The target was a phage tail assembly protein from Mailhella.

Target sequence: MNDVTPVTVTLNYPVQFGDELVTELKFTRRVRFSDMVDASAGALSMGDMARIIGRLTGQDRQVIMRLEGDDIARVMEAATPFLGSGRTTGE

Starting binder sequence: SPRSEEILDEIYDRFQSNDDQDAREVYDIIKRYLEELREEGLEDKNYRMLQIIFRFLESLMEEVEKKKQ

Modelled complex:
């Protein structure tokens, strides 16, 4: 049903969260207003960014905050197209 | 460079600390440094990583601004 092309980031440094070892993050949908509601305090904080990525990937914010090394930049690079509105063609 | 390493270390620390620090401040720091490299024709091994973070912050701040309108 969903027309968005998923992107999977395989982590170079998997993250342990509870009993789960998270080895990948998967972006399957574009950002929604509800994903960003916590940024309503006027200023976007660094913690808000981890929360938004967590919502897009279906992972707890703590998983995002525990990313290591170059995985942080790799995840940010993957997330960026999913933050945009409707201008996805042609770049 | 030692300077770009410090910038990345600060970004990493802020991202992991759940700090209330304004993401715009981080964006402005990166922007100034990338402009300096361009104007002086300098290379930096961390250029690509800083550019990735810069684009992410720019896109996110734009989307948040749309939400406020």
């Amino acid at each position: 049903m969903n027309d968005v092309t998923p992107v999977t980031v395989t982590l170079n440094y998997p993250v342990q969260f509870g009993d789960e070892l998270v080895t990948e993050l998967k972006f399957t949908r574009r950002v929604r207003f509800s994903d960003m509601v916590d940024a309503s305090a006027g200023a976007l904080s660094m913690g808000d960014m981890a929360r938004i990525i967590g919502r897009l990937t279906g992972q707890d914010r703590q998983v995002i905050m525990r990313l290591e090394g170059d995985d942080i930049a790799r995840v940010m690079e993957a997330a960026t197209p999913f933050l945009g509105s409707g201008r996805t063609t042609g770049e | 460079s030692p300077r770009s390493e410090e910038i990345l270390d600060e970004i990493y620390d802020r991202f992991q600390s759940n700090d209330d620090q304004d993401a715009r401040e981080v964006y402005d720091i990166i922007k100034r440094y990338l402009e300096e490299l361009r104007e002086e024709g300098l290379e930096d091994k961390n250029y690509r990583m800083l550019q990735i973070i810069f684009r992410f912050l720019e896109s996110l701040m734009e989307e948040v601004e749309k939400k406020k309108q």

All structures and binding effects described here were computed rather than measured.

## Variant 1: M49K

Against the target, the M49K variant was predicted to perform better than the starting design. On the binder's third helix, methionine had rested against target D70 and A73. Lysine still lay against D70 and added a salt bridge, while binder Y12 gained a hydrogen bond to the same aspartate. A positive charge probably suited this acidic spot, and K49 was kept.

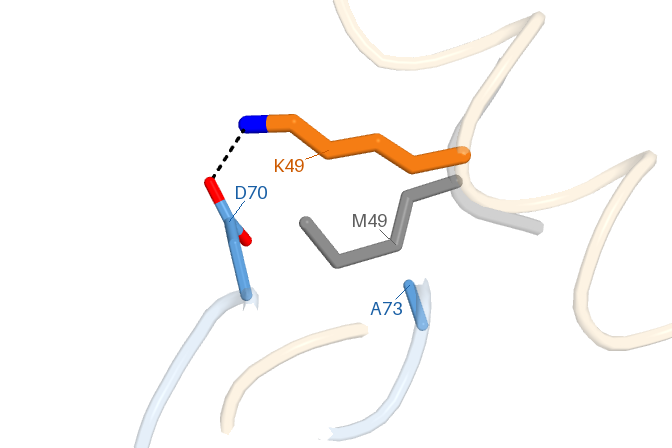
M49K beside target D70 and A73, with the old side chain gray, the new one orange and target residues blue. In every panel, a dashed line is a polar contact in that particular model; the text goes by what most predictions agree on, which may be fewer bonds.

## Variant 2: D22S and V64Y

The predicted outcome of D22S with V64Y was a gain in binding. In helix 3, valine had touched only target A39, whereas the larger tyrosine also reached M36 and L44. Binder loop position 22 only grazed the target either way. Covering more hydrophobic surface plausibly helped, though neither replacement was tested alone. Both were carried forward.

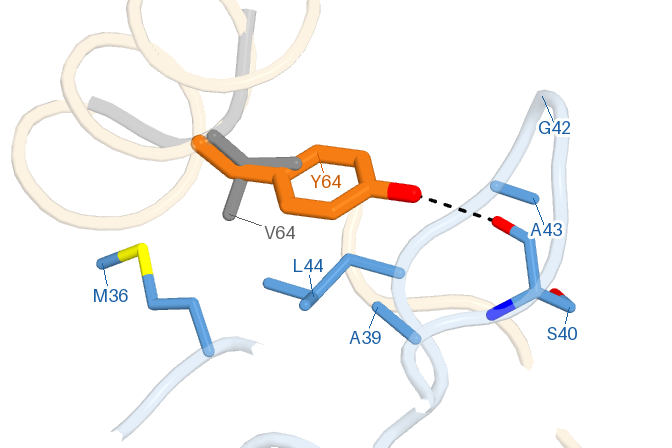
V64Y among target M36, A39, G42 and L44.

## Variant 3: Y12I, K49H, K67E and K68Y

Compared with the best design so far, Y12I, K49H, K67E and K68Y together were computed to be strongly negative for binding. Isoleucine in helix 1 lost tyrosine's hydrogen bond to target D70, and histidine lost lysine's salt bridge to it. Near the binder's end, E67 gave up target M36 and Y68 met G42. Releasing D70 may have contributed, and the set was dropped.

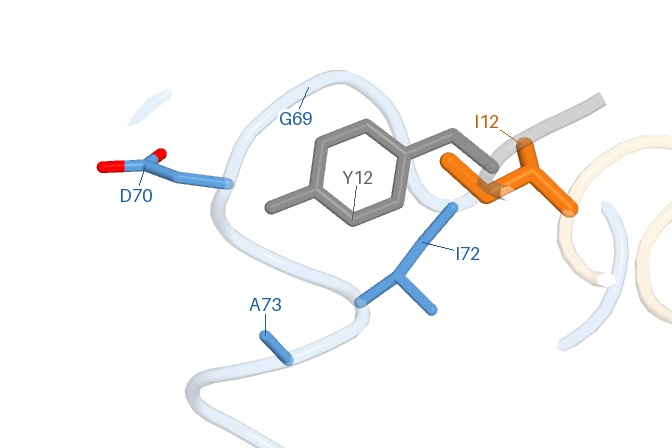
Y12I beside target G69, D70, I72 and A73.

## Variant 4: A23V and S59Y

The variant with A23V and S59Y was predicted to perform far worse and was discarded. Binder A23, in helix 2, had shared a backbone hydrogen bond with target L44, while S59, in helix 3, had skimmed target T80 and L83. The new complex could not be modelled reliably, so contacts offered no explanation.

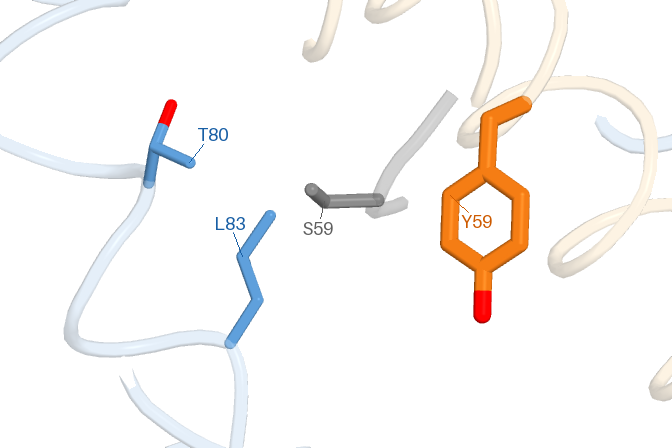
S59Y near target T80 and L83, with the variant laid onto the earlier design's pose.

## Variant 5: A23I and F56L

The modelled outcome of A23I with F56L was a loss of binding. Binder I23 kept the backbone bond and additionally touched target S45 and M46. In helix 3, F56 had sat among target M49, I53, M76, A79 and L83, but leucine fell short of I53 and A79. Underfilling this hydrophobic pocket was a possible cause, and neither replacement was kept.

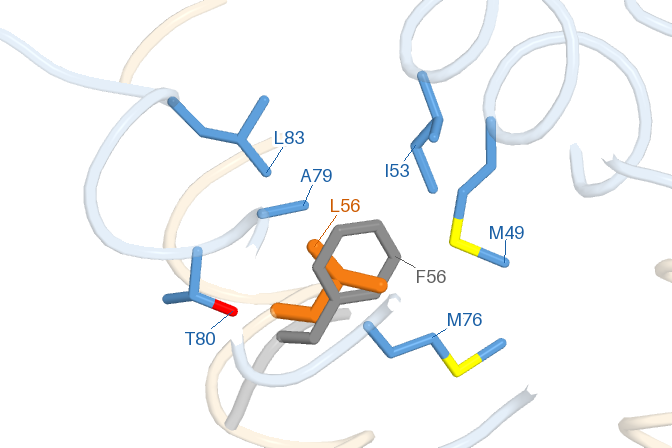
F56L among target M49, I53, M76, A79 and L83.

## Variant 6: Q21M, F56Y, Y64H and K67D

Combining Q21M, F56Y, Y64H and K67D was sharply negative for computed binding. All four positions kept their target partners, and H64 even added hydrogen bonds to the target backbone, although binder E63 shifted from target L83 to V31. Burying tyrosine's hydroxyl in an oily pocket may have been costly, but the contacts did not settle the cause. The set was dropped.

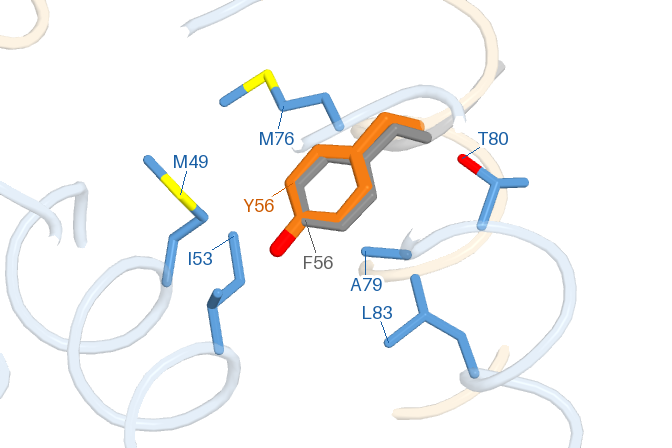
F56Y among target M49, I53, M76, A79 and L83.

## Variant 7: E63V

The E63V variant was predicted to perform worse than the best design so far. From helix 3, glutamate had spanned target M36 and L83, whereas the shorter valine reached only M36. Even a charged side chain can pack through its carbon stem, so reach may have mattered more than hydrophobicity. E63 stayed.

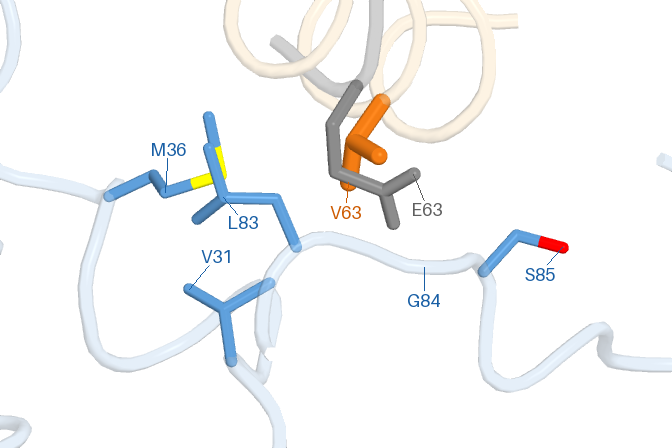
E63V near target V31, M36, L83 and G84.

## Variant 8: E5R, I53L, K67A and K68H

The outcome of E5R, I53L, K67A and K68H was a predicted gain in binding. In helix 1, E5 had lacked a steady partner, but arginine formed a salt bridge with target D70. In helix 3, L53 added target I72 and M76 to the existing A73 contact, A67 retained target F33 and M36, and H68 met target V37. Better charge pairing and packing could both have helped, and all four were carried forward.

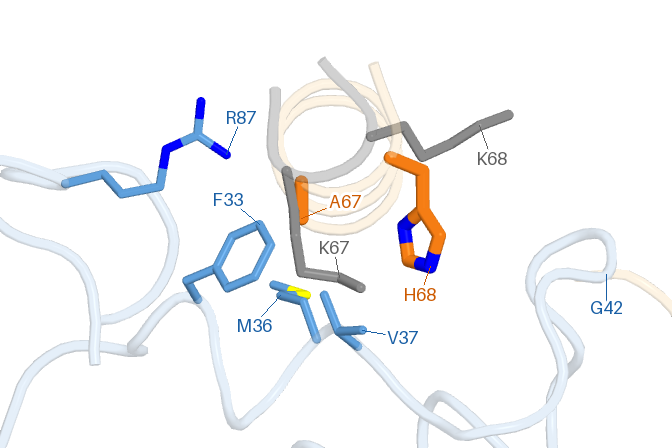
K67A and K68H beside target F33, M36, V37 and G42.

## Variant 9: S22W

Relative to the best design so far, S22W was computed to be strongly negative for binding. The loop serine had only brushed the target, while tryptophan pressed against target S45, M46 and M49 and hydrogen-bonded to the S45 backbone. Elsewhere, binder R5 lost its salt bridge, and Y12 and Q16 lost some packing. The bulky ring may have shifted the binder, so that local gains cost distant contacts. S22 stayed.

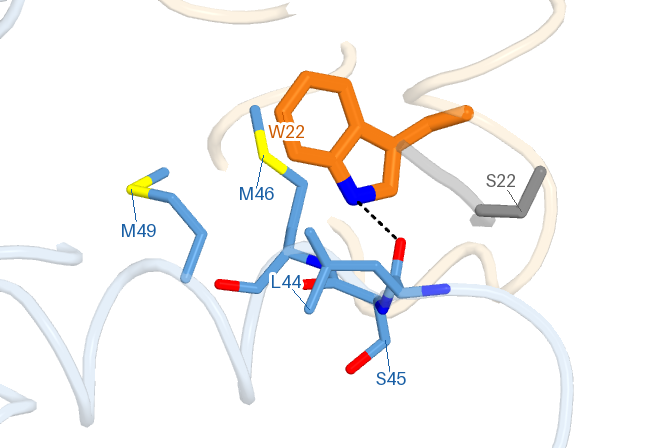
S22W beside target L44, S45, M46 and M49.

## Variant 10: F15L

The F15L variant was predicted to perform on par with the best design so far and was not adopted. In helix 1, phenylalanine had touched target M46, M49, I72 and M76, while leucine kept only M76. Binder Q16 picked up target M65, but the contacts did not clearly explain this tolerance.

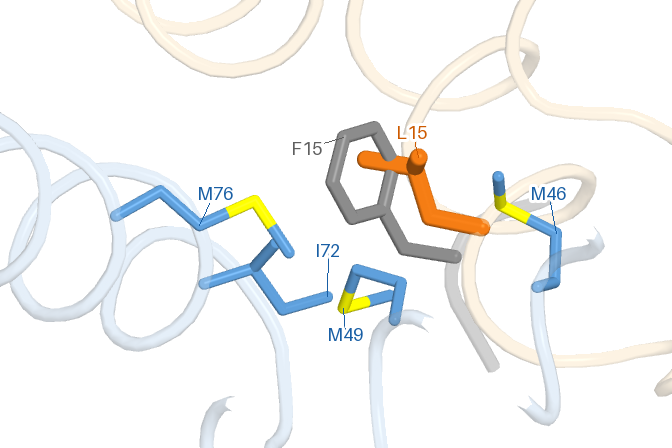
F15L among target M46, M49, I72 and M76.

## Variant 11: L53E and E63Y

The computed outcome of L53E with E63Y was a large loss of binding. Binder E53 lost target I72 and put a charge against nonpolar A73 and M76, where shedding water would be costly. Binder Y63 left target L83 and G84 for V31, R32, F33 and M36. Either change could have been responsible, and both were dropped.

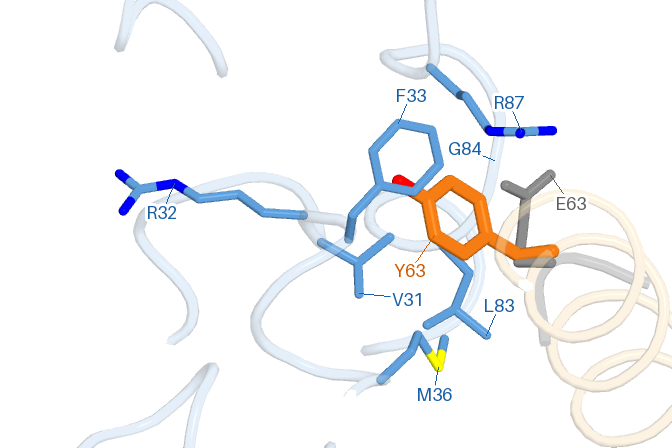
E63Y among target V31, R32, F33, M36, L83 and G84.

## Variant 12: A23I

On its own, A23I was essentially flat for computed binding and was not kept. Isoleucine preserved alanine's backbone bond and packing with target L44 and again added S45 and M46. This neutrality pointed to F56L as the likelier problem in variant 5, although the surrounding design had since changed.

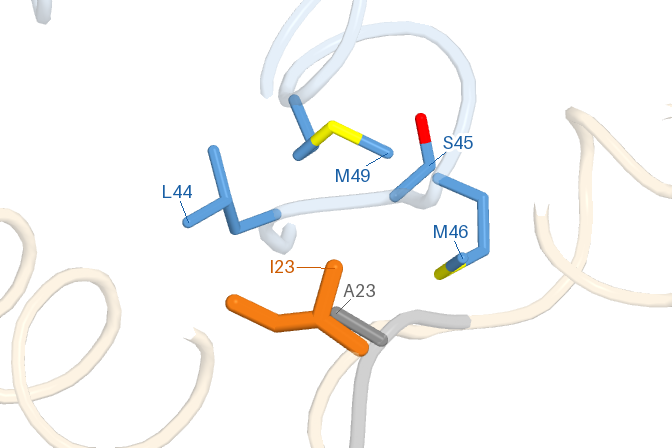
A23I beside target L44, S45, M46 and M49.

## Variant 13: R5S and L60Q

The variant with R5S and L60Q was predicted to perform far worse and was discarded. Binder R5 had paired with target D70, and L60, in helix 3, had nestled among target M36, L44, M49, I52 and L83. No trustworthy arrangement of the complex emerged, so the missing charge and the polar amide at a hydrophobic site remained only suspects.

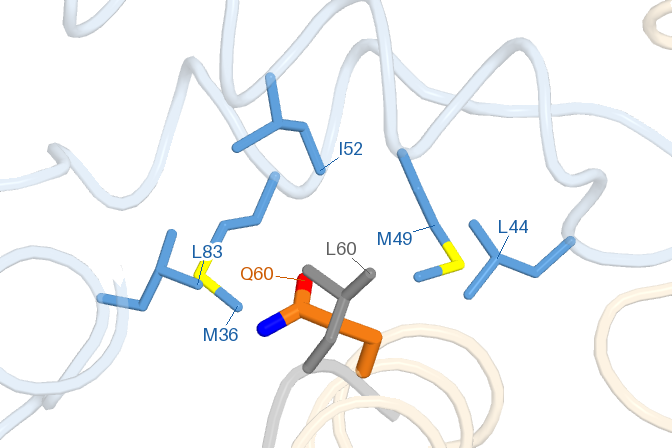
L60Q with target M36, L44, M49, I52 and L83.

## Variant 14: D20N

The predicted outcome of D20N was no real change in binding. Both side chains in this binder loop made only glancing contact with target S45, suggesting that the charge mattered little there. D20 stayed.

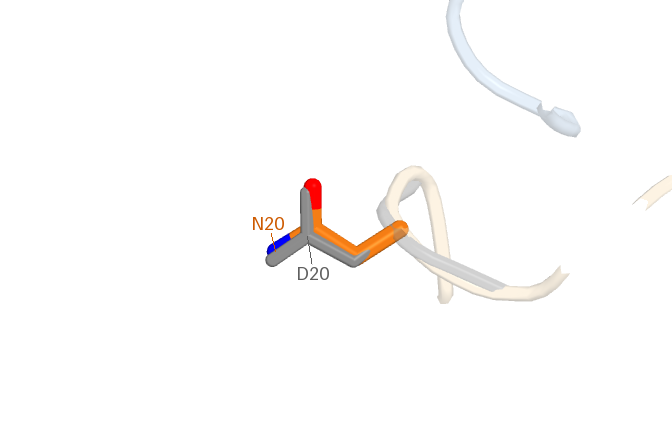
D20N, with no target residue close enough to be drawn.

## Variant 15: R5H, K49A, E63F and A67M

Together, R5H, K49A, E63F and A67M were strongly negative for modelled binding. Binder positions 5 and 49 lost their salt bridges to target D70, and Y12 lost its hydrogen bond there too. Binder F63 left target L83 as tyrosine had, while M67 kept alanine's partners. Losing the D70 network was a plausible but unisolated cause, and the set was dropped.

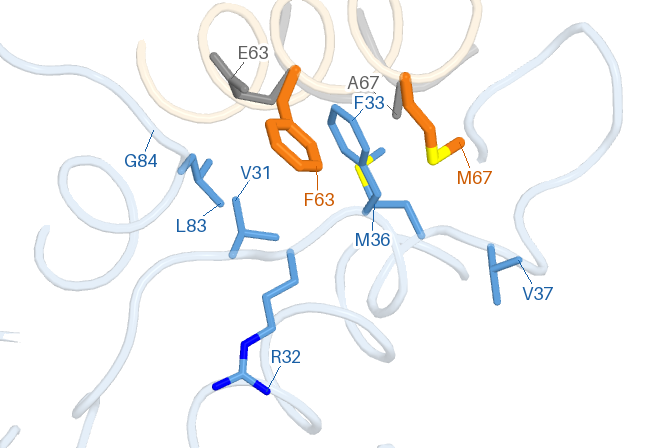
E63F and A67M near target V31, R32, F33, M36 and L83.

## Variant 16: Y12L, Q21M, V26L and H68V

The variant with Y12L, Q21M, V26L and H68V was predicted to perform far worse and was not kept. Binder L12 held only target I72, V68 lost target V37, and R5 lost its salt bridge. Loop M21 and helix 2's L26 still contacted target M46. As in variant 3, removing tyrosine coincided with fewer links to D70, though other replacements clouded the inference.

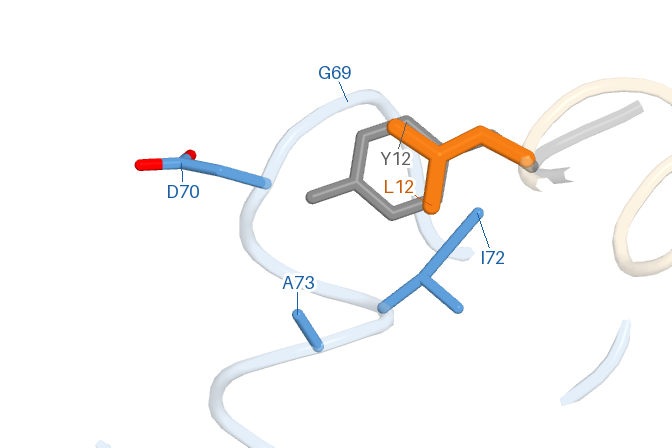
Y12L beside target G69, D70, I72 and A73.

## Variant 17: L8E, D20F, S22V and A67G

The predicted outcome of L8E, D20F, S22V and A67G was a large loss of binding, and all were discarded. Of the original residues, only A67 had packed against the target, at F33 and M36. Glycine can destabilize a helix, and glutamate in helix 1 might have repelled nearby target D70, but without a dependable structure these were conjectures.

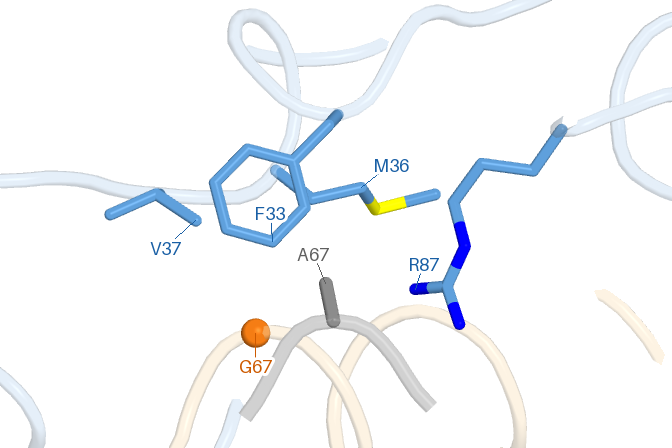
A67G near target F33, M36 and V37, with the variant laid onto the earlier design's pose.

## The resulting design

The best design overall was variant 8, which carried E5R, D22S, M49K, I53L, V64Y, K67A and K68H. It was predicted to bind far better than the starting design, and its interface was modelled with confidence.

Final binder sequence: SPRSREILDEIYDRFQSNDDQSAREVYDIIKRYLEELREEGLEDKNYRKLQILFRFLESLMEEYEKAHQ

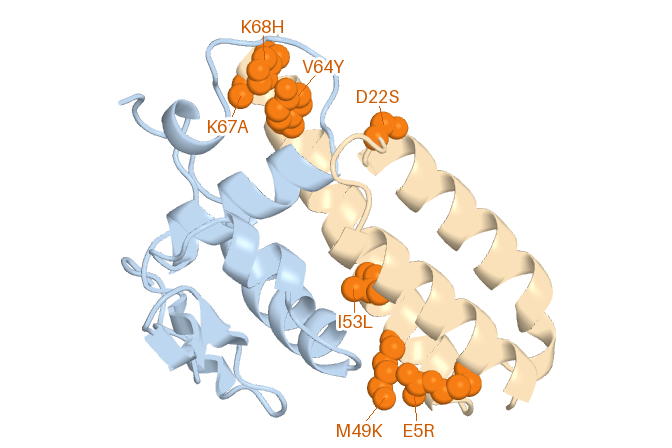
The whole final complex, with the target pale blue, the binder pale orange and side chains that differ from the start as orange spheres.

The predictions favored a hydrophobic face on binder helix 3: leucine at 53 against target I72, A73 and M76, phenylalanine at 56 and leucine at 60 against target M49 and L83, and tyrosine at 64 across target M36 and L44. They also favored surrounding target D70 with positive side chains at binder positions 5 and 49 and a hydrogen-bonding tyrosine at 12. Binder D19, Q21 and A23 supplied backbone hydrogen bonds to target G47, M46 and L44, respectively, with a small serine favored at binder position 22.

Single replacements argued against tryptophan at 22 and against shortening E63 to valine, whereas F15L, D20N and A23I were tolerated. Less certainly, because the evidence came from combined replacements, the predictions disfavored stripping target D70 of its partners, shrinking binder F56, or putting polar groups at binder positions 53, 56 and 60.